Designing a minibinder for a SET domain protein

A binder for the SET domain-containing protein from Palleronia faces a mixed chemical problem. The site combines oily leucine, isoleucine and phenylalanine side chains with acidic residues and polar loops. Covering the oily parts releases water, but any polar group buried along the way needs a new partner.

The target sequence is: MLLVKHFVSTSSIHNLGLFIGEAVIKDCPIWRFEPEYDVEIPETILDEFDDTLRHLVLDCAEYFSDRRIYRLGNDADIFMNHSETPNLIDLGDVMIAARDIAVGEELTCDYRKVHVANYRPPGERVLEIPPP

The starting minibinder, 78 residues long, is: MSLLKETIKRFYEQYKDIFEQDEELRPLLEKMKEVIESDDDDDDEEPKKAIEKMYKTIPPQVMRGFIRIAVEVVKERN

Backbone model:
């Protein structure tokens, strides 16, 4: 769940992006996992899916192996784009501002650090995960 | 209606206004409409092509919204 004023608009990075609607200082919480708002699913949900959806979960959802669950956001945070110099830091259950962020800046994270099991930047070789 | 087609229908209804704002995402809406309006509820080939095009066009985080809707459909059918 996003904890700050925000909006979705056209991004210079990719398609649509997530933008902050208020100024924040470094270390300010920006997003927090909320169990009654955000979605956690057991890995057994893959047994209910066909191959197409199963591959989408493996490529896109955050996986937590100690609990055998996938985590899915339920807010405009799904529009957050990747940056090599992100302004957010993922601490697991919370994302914080890596620096002071002015109103209207695009919020970004490093997709490689957000527990995506099979994230593939453009042009990089894909590691295949066998079906269950 | 197949799981994939039902999921595409709900995803379209939830995100169409947001996708309409972007020139690169707008063609995906047209593809989703074609799938939704098809009379063939048992064929998953066109839904799979639409999902593949979405996957190649949008970031993995946005596909999480699609997956969340698919989970909702499965839970309603169980």
């Amino acid at each position: 769940m996003l904890l700050v004023k925000h909006f979705v608009s056209t991004s210079s990075i990719h398609n649509l992006g997530l933008f902050i609607g208020e100024a924040v200082i470094k270390d300010c919480p920006i997003w927090r996992f909320e169990p009654e708002y955000d979605v956690e699913i057991p890995e057994t949900i893959l047994d209910e899916f066909d191959d197409t959806l199963r591959h989408l979960v493996l490529d896109c959802a955050e996986y937590f192996s100690d609990r055998r669950i996938y985590r899915l956001g339920n807010d405009a945070d799904i529009f957050m784009n990747h940056s090599e110099t992100p302004n957010l830091i993922d601490l697991g259950d919370v994302m914080i501002a890596a620096r002071d962020i002015a109103v209207g800046e695009e919020l970004t994270c490093d997709y490689r650090k957000v527990h995506v099991a099979n994230y593939r930047p453009p042009g990089e070789r894909v590691l295949e995960i066998p079906p269950p | 209606m197949s799981l994939l087609k039902e999921t595409i229908k709900r995803f379209y209804e939830q995100y169409k206004d947001i996708f309409e704002q972007d020139e690169e995402l707008r063609p995906l809406l047209e593809k989703m409409k074609e799938v939704i309006e098809s009379d063939d509820d048992d064929d998953d080939e066109e839904p799979k092509k639409a999902i593949e095009k979405m996957y190649k066009t949008i970031p993995p985080q946005v596909m999480r919204g699609f997956i969340r809707i698919a989970v909702e459909v499965v839970k309603e059918r169980n």

Nothing here comes from an assay: all structures and effects on binding are computed.

At the start, the binder's fourth helix supplies much of the interface. Its Met63, Phe66, Ile67 and Ala70 cover a patch formed by target Phe49, Leu53, Leu56, Val57, Cys60 and Leu72, while binder Tyr15 and Val62 meet target Ile78 and Phe79. In each round, a script makes changes to the reference, meaning the best binder so far.

Q: With Pro60Gly and Val74Met, would you expect a stronger or weaker binder?

A: Neither; predicted binding is comparable, and the reference stays. Binder Pro60 rests against target Cys60 and Tyr111, whereas glycine only grazes Cys60 and Arg125. Farther along the fourth helix, Met74 keeps valine's contact with target Phe49 but loses Glu48. These small packing losses appear tolerable.

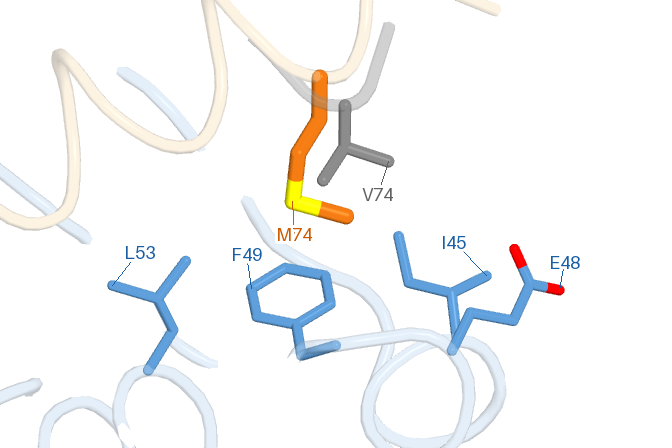
Val74Met is shown with the old side chain gray, the new one orange, and target Ile45, Glu48, Phe49 and Leu53 blue. Dashes in these pictures mark polar contacts in a single prediction; the description keeps to bonds found in a majority of the models.

Q: Say we put Ile67Tyr and Asn78Asp into the binder. Gain, loss, or no real change?

A: A predicted loss, with no reliable bound structure. Binder Ile67 normally nestles among target Leu56, Val57 and Leu72, where a larger ring bearing a hydroxyl may fit poorly. The binder's terminal Asp78 could also repel target Glu48, so either change may be responsible.

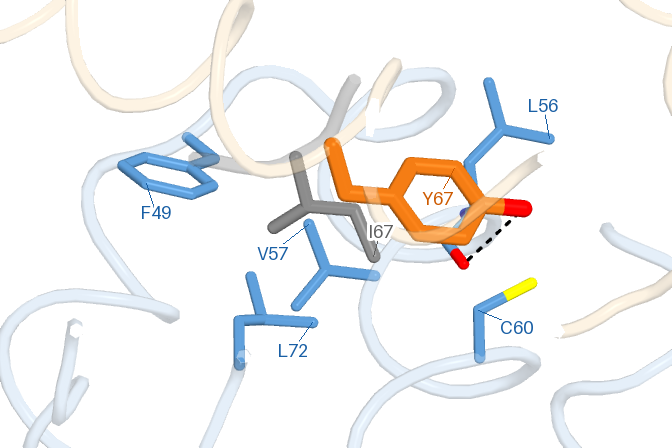
Ile67Tyr is shown with target Phe49, Leu56, Val57, Cys60 and Leu72.

Q: Rate Lys75Arg: helps, hurts, or neutral?

A: It helps predicted binding and joins the reference. Lys75, on the binder's fourth helix, has no steady partner, while arginine brushes target Glu40 and Ile41. Elsewhere, binder Phe19 gains packing against target Phe79, and binder Arg68 against target Leu72. Arginine's broad charged tip may suit the nearby acid, although so light a contact is a thin explanation.

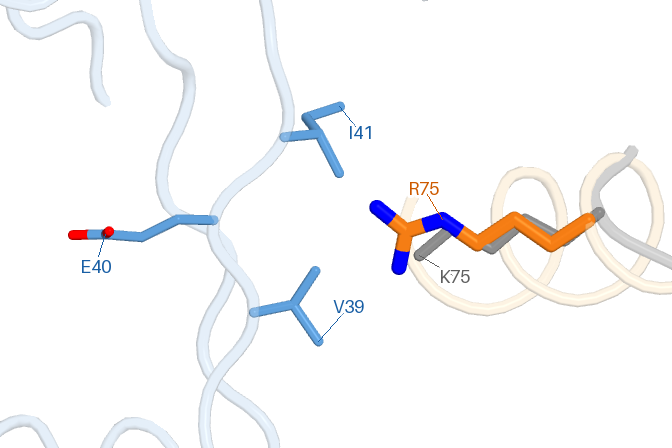
Lys75Arg is shown beside target Val39, Glu40 and Ile41.

Q: What do Phe19Arg and Ile58Met do to affinity for the target?

A: They reduce predicted affinity. In the binder's first helix, Arg19 loses phenylalanine's packing against target Phe79, and loop residue 58 loses its backbone hydrogen bond to target Arg125. The binder shifts, also separating its Tyr15 from target Ile78 and its Ile18 from target Phe79. A charge may disrupt this oily cluster, though neither change is tested alone.

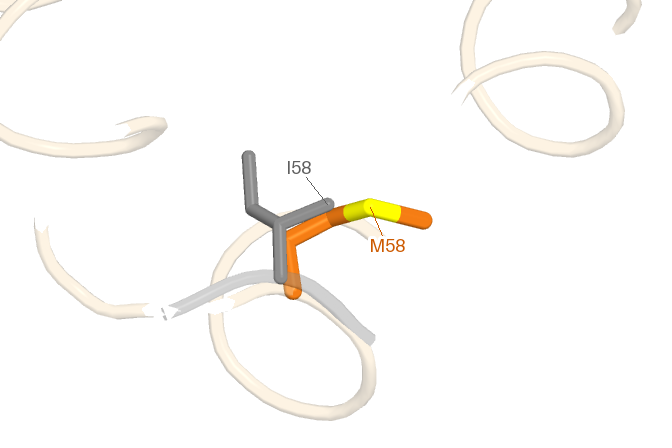
Ile58Met is shown with the old binder laid onto the new pose and no target residue close enough to draw.

Q: What's the binding verdict on Arg64His with Ile67Phe?

A: Unfavorable: weaker predicted binding. Binder Arg64 forms a salt bridge with target Glu62 and a hydrogen bond to the backbone of Cys60; the shorter histidine bonds to the backbone of target Gly73 instead. Binder Phe67 keeps isoleucine's partners and adds target Leu53. However, the binder moves, and its Tyr15 leaves target Ile78 and Phe79. Local gains seem to come at a cost elsewhere.

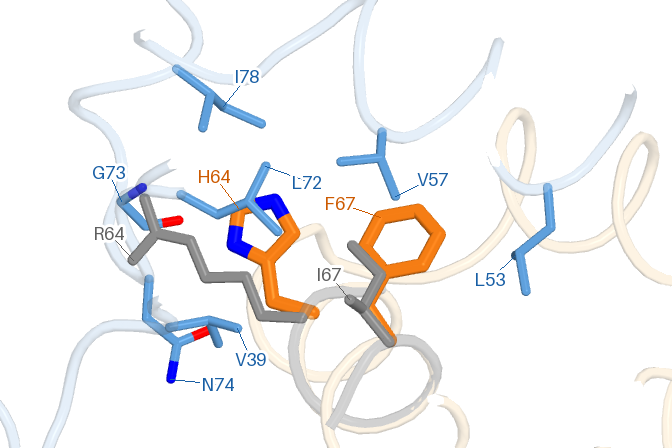
Arg64His and Ile67Phe are shown near target Leu53, Val57, Leu72, Gly73 and Asn74, with the old binder laid onto the new pose.

Q: Would Ala70Phe and Asn78Asp make a stronger or weaker binder?

A: Far weaker, the model predicts, and it cannot place the binder with confidence. The small binder Ala70 sits against target Phe49 and Leu53, probably leaving little room for a ring. Asn78Asp appears in this loss as it does in round two, so crowding cannot take all the blame with certainty.

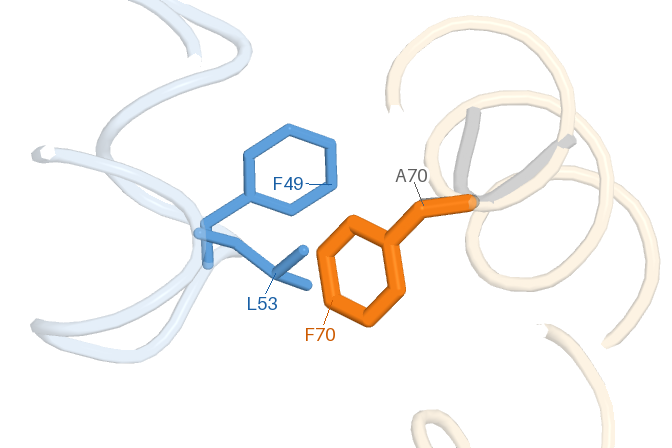
Ala70Phe is shown beside target Phe49 and Leu53, with the variant laid onto the reference pose.

Q: Say we introduce Lys53Glu and Gln61Arg. Gain, loss, or no real change?

A: A large predicted gain, and both are carried forward. Binder Arg61 keeps glutamine's packing against target Ile78 and Tyr111, and adds a salt bridge to target Asp77 and a hydrogen bond to its backbone. Binder Gln21 gains hydrogen bonds to target Val8 and Thr10, while binder Glu24 and Val62 lose theirs to target Asn15 and Ile78. Binder position 53 has no steady contact before or after, making arginine the likelier contributor, though the pair does not isolate it.

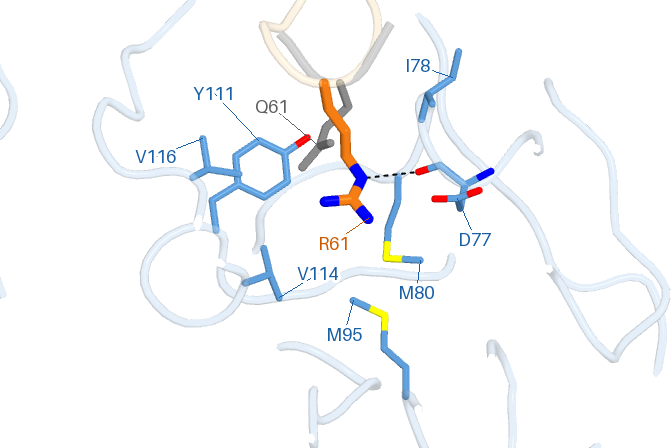
Gln61Arg is shown with target residues including Asp77, Ile78 and Tyr111.

Q: How would you rate Tyr55Lys: helpful, harmful, or neutral?

A: Neutral in the model, so it is not kept. Tyr55, on the binder's third helix, lies against target Leu56, Asp59, Cys60 and Arg125 and hydrogen bonds to Asp59. Lysine retains Leu56 and forms a salt bridge with Asp59, while binder Glu24 regains its bond to target Asn15. Charge pairing plausibly offsets the lost ring packing.

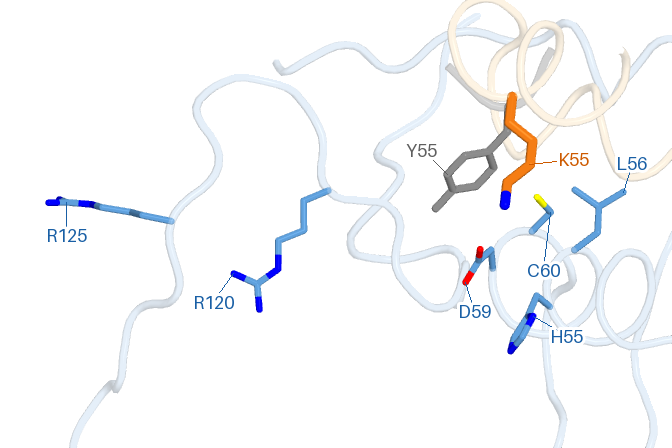
Tyr55Lys is shown with target residues including Leu56, Asp59, Cys60 and Arg125.

Q: What does Tyr55Arg do to affinity?

A: It leaves predicted affinity about where it is, and the reference stands. Like lysine, arginine touches target Leu56 and pairs with Asp59, and the same binder Glu24 bond returns. This position seems to accept different side chains that combine a carbon-rich stem with a hydrogen bond donor.

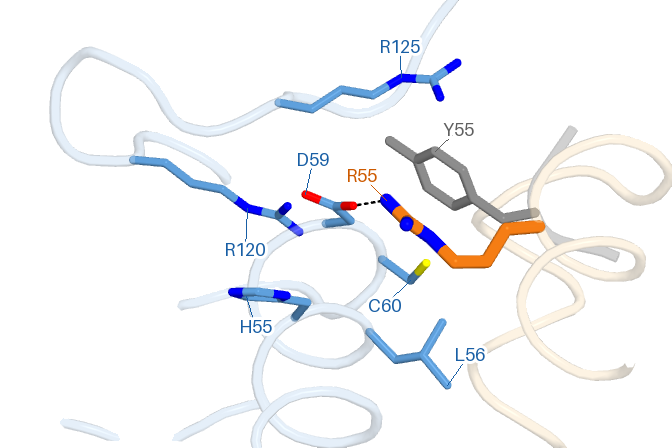
Tyr55Arg is shown with target residues including His55, Leu56 and Asp59.

Q: What's the verdict on Lys56Ala with Pro59Val?

A: Indifferent: no real change in predicted binding, and neither is kept. Binder Lys56 only skims target Gly123, whereas Ala56 bonds to it backbone to backbone. In the binder's loop, Val59 keeps proline's contact with target His14 and adds Tyr111. Backbone hydrogen bonds to target His14 and Ile78 also appear, so the contacts do not explain the lack of improvement.

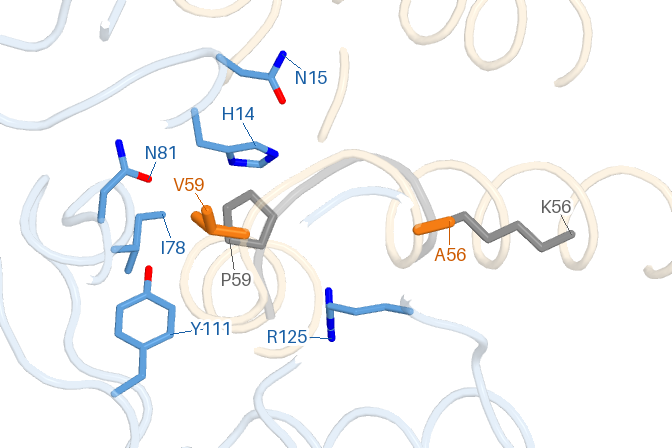
Pro59Val and Lys56Ala are shown with target residues including His14, Asn15, Tyr111 and Arg125.

Q: With Lys48Glu and Phe66Tyr, is the binder stronger or weaker?

A: Far weaker, by prediction. Binder Phe66 covers target Leu53 and Leu56, but tyrosine keeps only Leu53. Binder Glu48 loses lysine's faint contacts with target Asp50 and Thr52. The binder also shifts, pulling its Leu3 and Leu4 off target Leu53. A hydroxyl on an oily patch and an acid near another acid are both plausible causes.

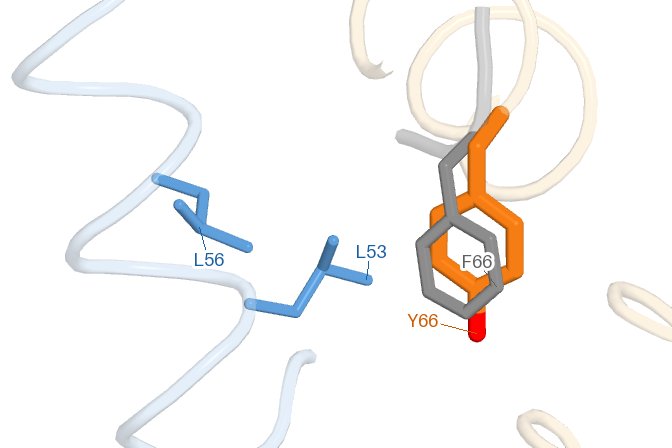
Phe66Tyr is shown beside target Leu53 and Leu56.

Q: Suppose we make Met54Asp and Val62Ile. Gain, loss, or no real change?

A: A large predicted loss, leaving the bound arrangement uncertain. Binder Val62 fits against target Ile78 and Phe79, where an extra carbon might crowd. Binder Met54 has no steady target contact, but replacing it with a charge could unsettle the binder's own fold. This round cannot separate the two.

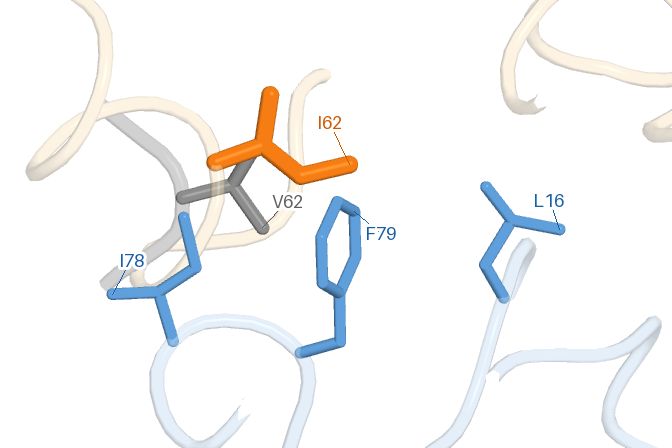
Val62Ile is shown near target Leu16, Ile78 and Phe79, with the variant laid onto the reference pose.

Q: Rate Leu3Glu with Met63Val: helps, hurts, or neutral?

A: The pair hurts predicted binding badly, and no dependable complex emerges. In the reference, binder Leu3 touches target Leu53, and binder Met63 reaches target Leu56 and Cys60. Glutamate would bring charge to an oily contact, while valine is shorter than methionine and less comfortable in a helix. Either could matter.

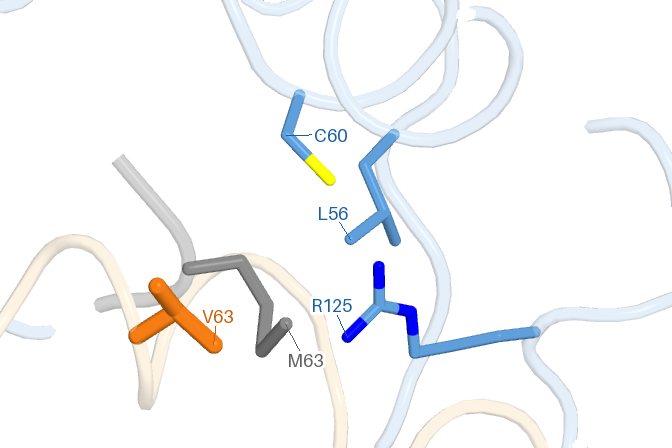
Met63Val is shown near target Leu56, Cys60 and Arg125, with the variant laid onto the reference pose.

Q: A basic question: what does Pro60Tyr do to affinity?

A: It sharply reduces predicted affinity. Proline touches target Cys60, and tyrosine adds Tyr111, Val116 and Tyr119. Yet binder Phe19 loses target Phe79, and binder Gln21 and Asp22 lose hydrogen bonds to target Val8 and Asn15, although binder Glu24 gains one. Since glycine is tolerated here in round one, the ring's bulk is a likelier problem than the absence of proline.

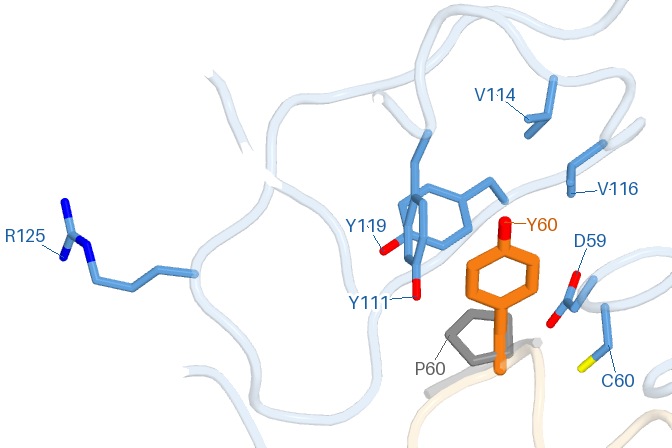
Pro60Tyr is shown with target residues including Cys60, Tyr111, Val116 and Tyr119.

Q: What's the binding verdict on Gln21Met?

A: Indifferent: predicted binding is similar, and glutamine stays. Binder Gln21 hydrogen bonds to the target strand at Val8 and Thr10, while methionine only brushes that strand and Leu16. These bonds may bring little net benefit, perhaps because water can replace them.

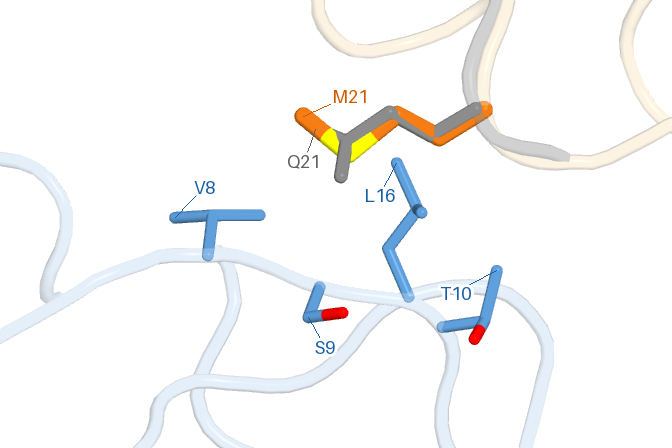
Gln21Met is shown beside target Val8, Ser9, Thr10 and Leu16.

Q: Would you call a binder with Ile51Trp and Tyr55Asn stronger or weaker?

A: Far weaker in the prediction, with no trustworthy placement. Binder Ile51 rests on target Thr52, where tryptophan may be too large. Asparagine at binder position 55 may be too short to span target Leu56 and Asp59 as tyrosine, lysine and arginine do. Neither of these third-helix changes is isolated.

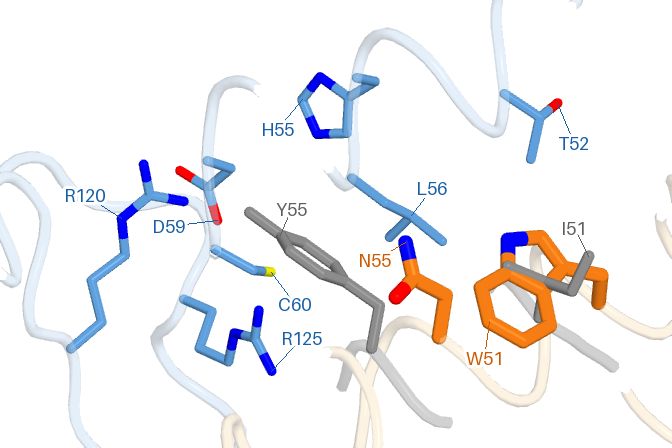
Tyr55Asn and Ile51Trp are shown near target Thr52, Leu56 and Asp59, with the variant laid onto the reference pose.

Q: Say we build in Leu3Val and Ile67Gln. Gain, loss, or no real change?

A: A large predicted loss, and the model settles on no clear pose. Binder Gln67 would put a polar amide where isoleucine meets target Leu56, Val57 and Leu72, whose side chains offer no hydrogen bonds. The shorter binder Val3 may also fall short of target Leu53.

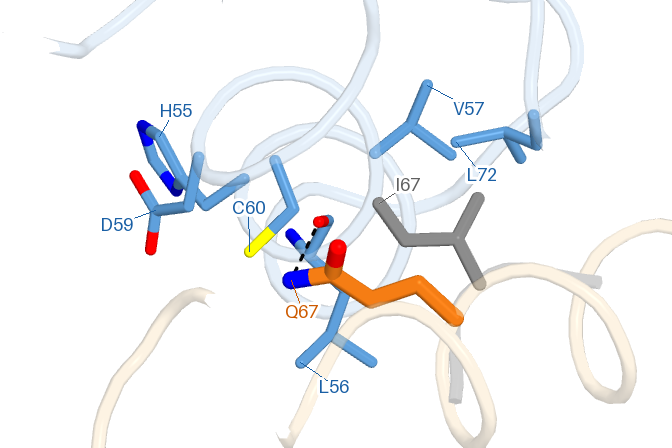
Ile67Gln is shown with target residues including Leu56, Val57 and Leu72.

Q: Rate Asp22Lys with Tyr55Arg: helps, hurts, or neutral?

A: The pair helps predicted binding and becomes the reference. In a binder loop, Lys22 keeps aspartate's packing against target Asn15 and Leu16 but loses its hydrogen bond to Asn15. Binder Arg55 again trades ring packing for a salt bridge with target Asp59, and binder Pro59 gains contact with target Asn15. Tyr55Arg alone is neutral, which points to Lys22 or the combination. Less negative charge near an acidic target may help, but the contacts do not settle it.

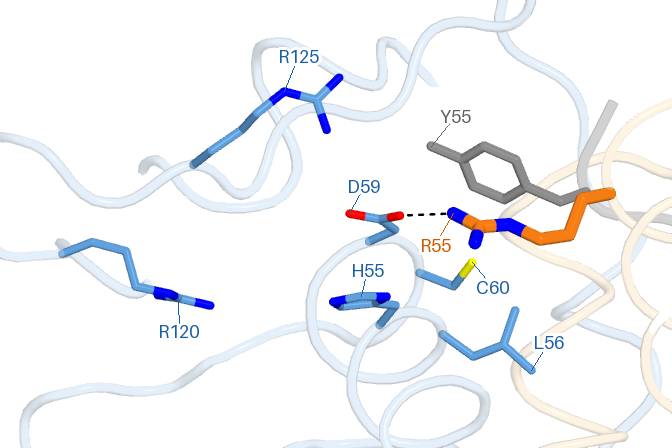
Tyr55Arg is shown among target His55, Leu56, Asp59, Cys60, Arg120 and Arg125.

Q: What do Leu25Pro and Pro59Ser do to affinity?

A: They greatly reduce predicted affinity. Leu25, in the binder's second helix, leans on target Leu16, whereas proline merely grazes Asn15 and may distort the helix. Binder Ser59 swaps packing against target His14 and Asn15 for a backbone hydrogen bond to His14. Binder Gln21 loses its bond to target Val8, and renewed polar contacts with target Asp77 and Ile78 apparently fail to compensate. Either change could drive the loss.

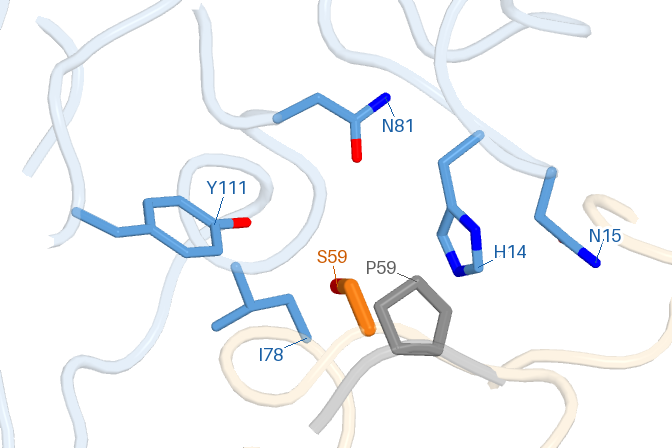
Pro59Ser is shown with target His14, Asn15, Ile78, Asn81 and Tyr111.

The best design comes from round eighteen and carries Asp22Lys, Lys53Glu, Tyr55Arg, Gln61Arg and Lys75Arg. It is predicted to bind far better than the start, with a confidently modelled interface.

Its sequence is: MSLLKETIKRFYEQYKDIFEQKEELRPLLEKMKEVIESDDDDDDEEPKKAIEEMRKTIPPRVMRGFIRIAVEVVRERN

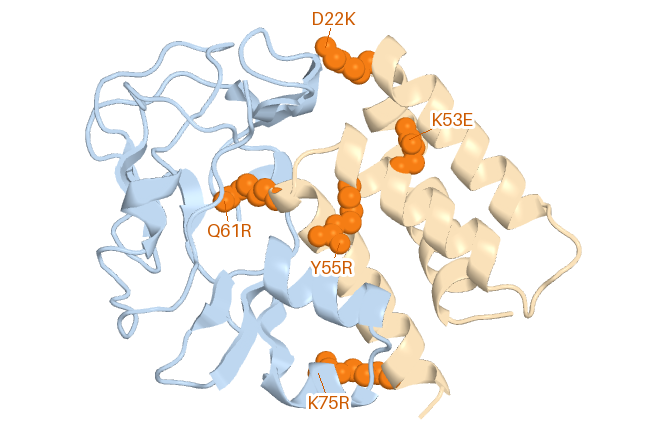
The final complex shows the target in pale blue and the binder in pale orange, with side chains that differ from the start as orange spheres.

The predictions favor a closely fitted, oily center. Binder Met63, Phe66, Ile67 and a small Ala70 cover the target patch around Leu53 and Leu56, supported by binder Leu3 and Ile51. Binder Tyr15, Ile18, Phe19, Leu25 and Val62 supply nonpolar surface for target Leu16, Ile78 and Phe79.

Around that center, they favor long, positive side chains: arginine at binder position 75, arginine at 61 near target Asp77 (tested only with Lys53Glu), and lysine at 22 together with arginine at 55. In the best design, Arg61 holds the backbone of target Asp77, although its salt bridge comes and goes. Position 55 appears to need enough reach for target Leu56 and Asp59.

The clearest thing to avoid is a bulky ring at binder position 60. With less certainty, because the changes come in pairs, the predictions also disfavor larger residues at 51, 67 and 70, polar or charged groups at 3, 19, 54, 66 and 67, and proline at 25. They favor keeping the oily fit intact and adding positive charge at its rim.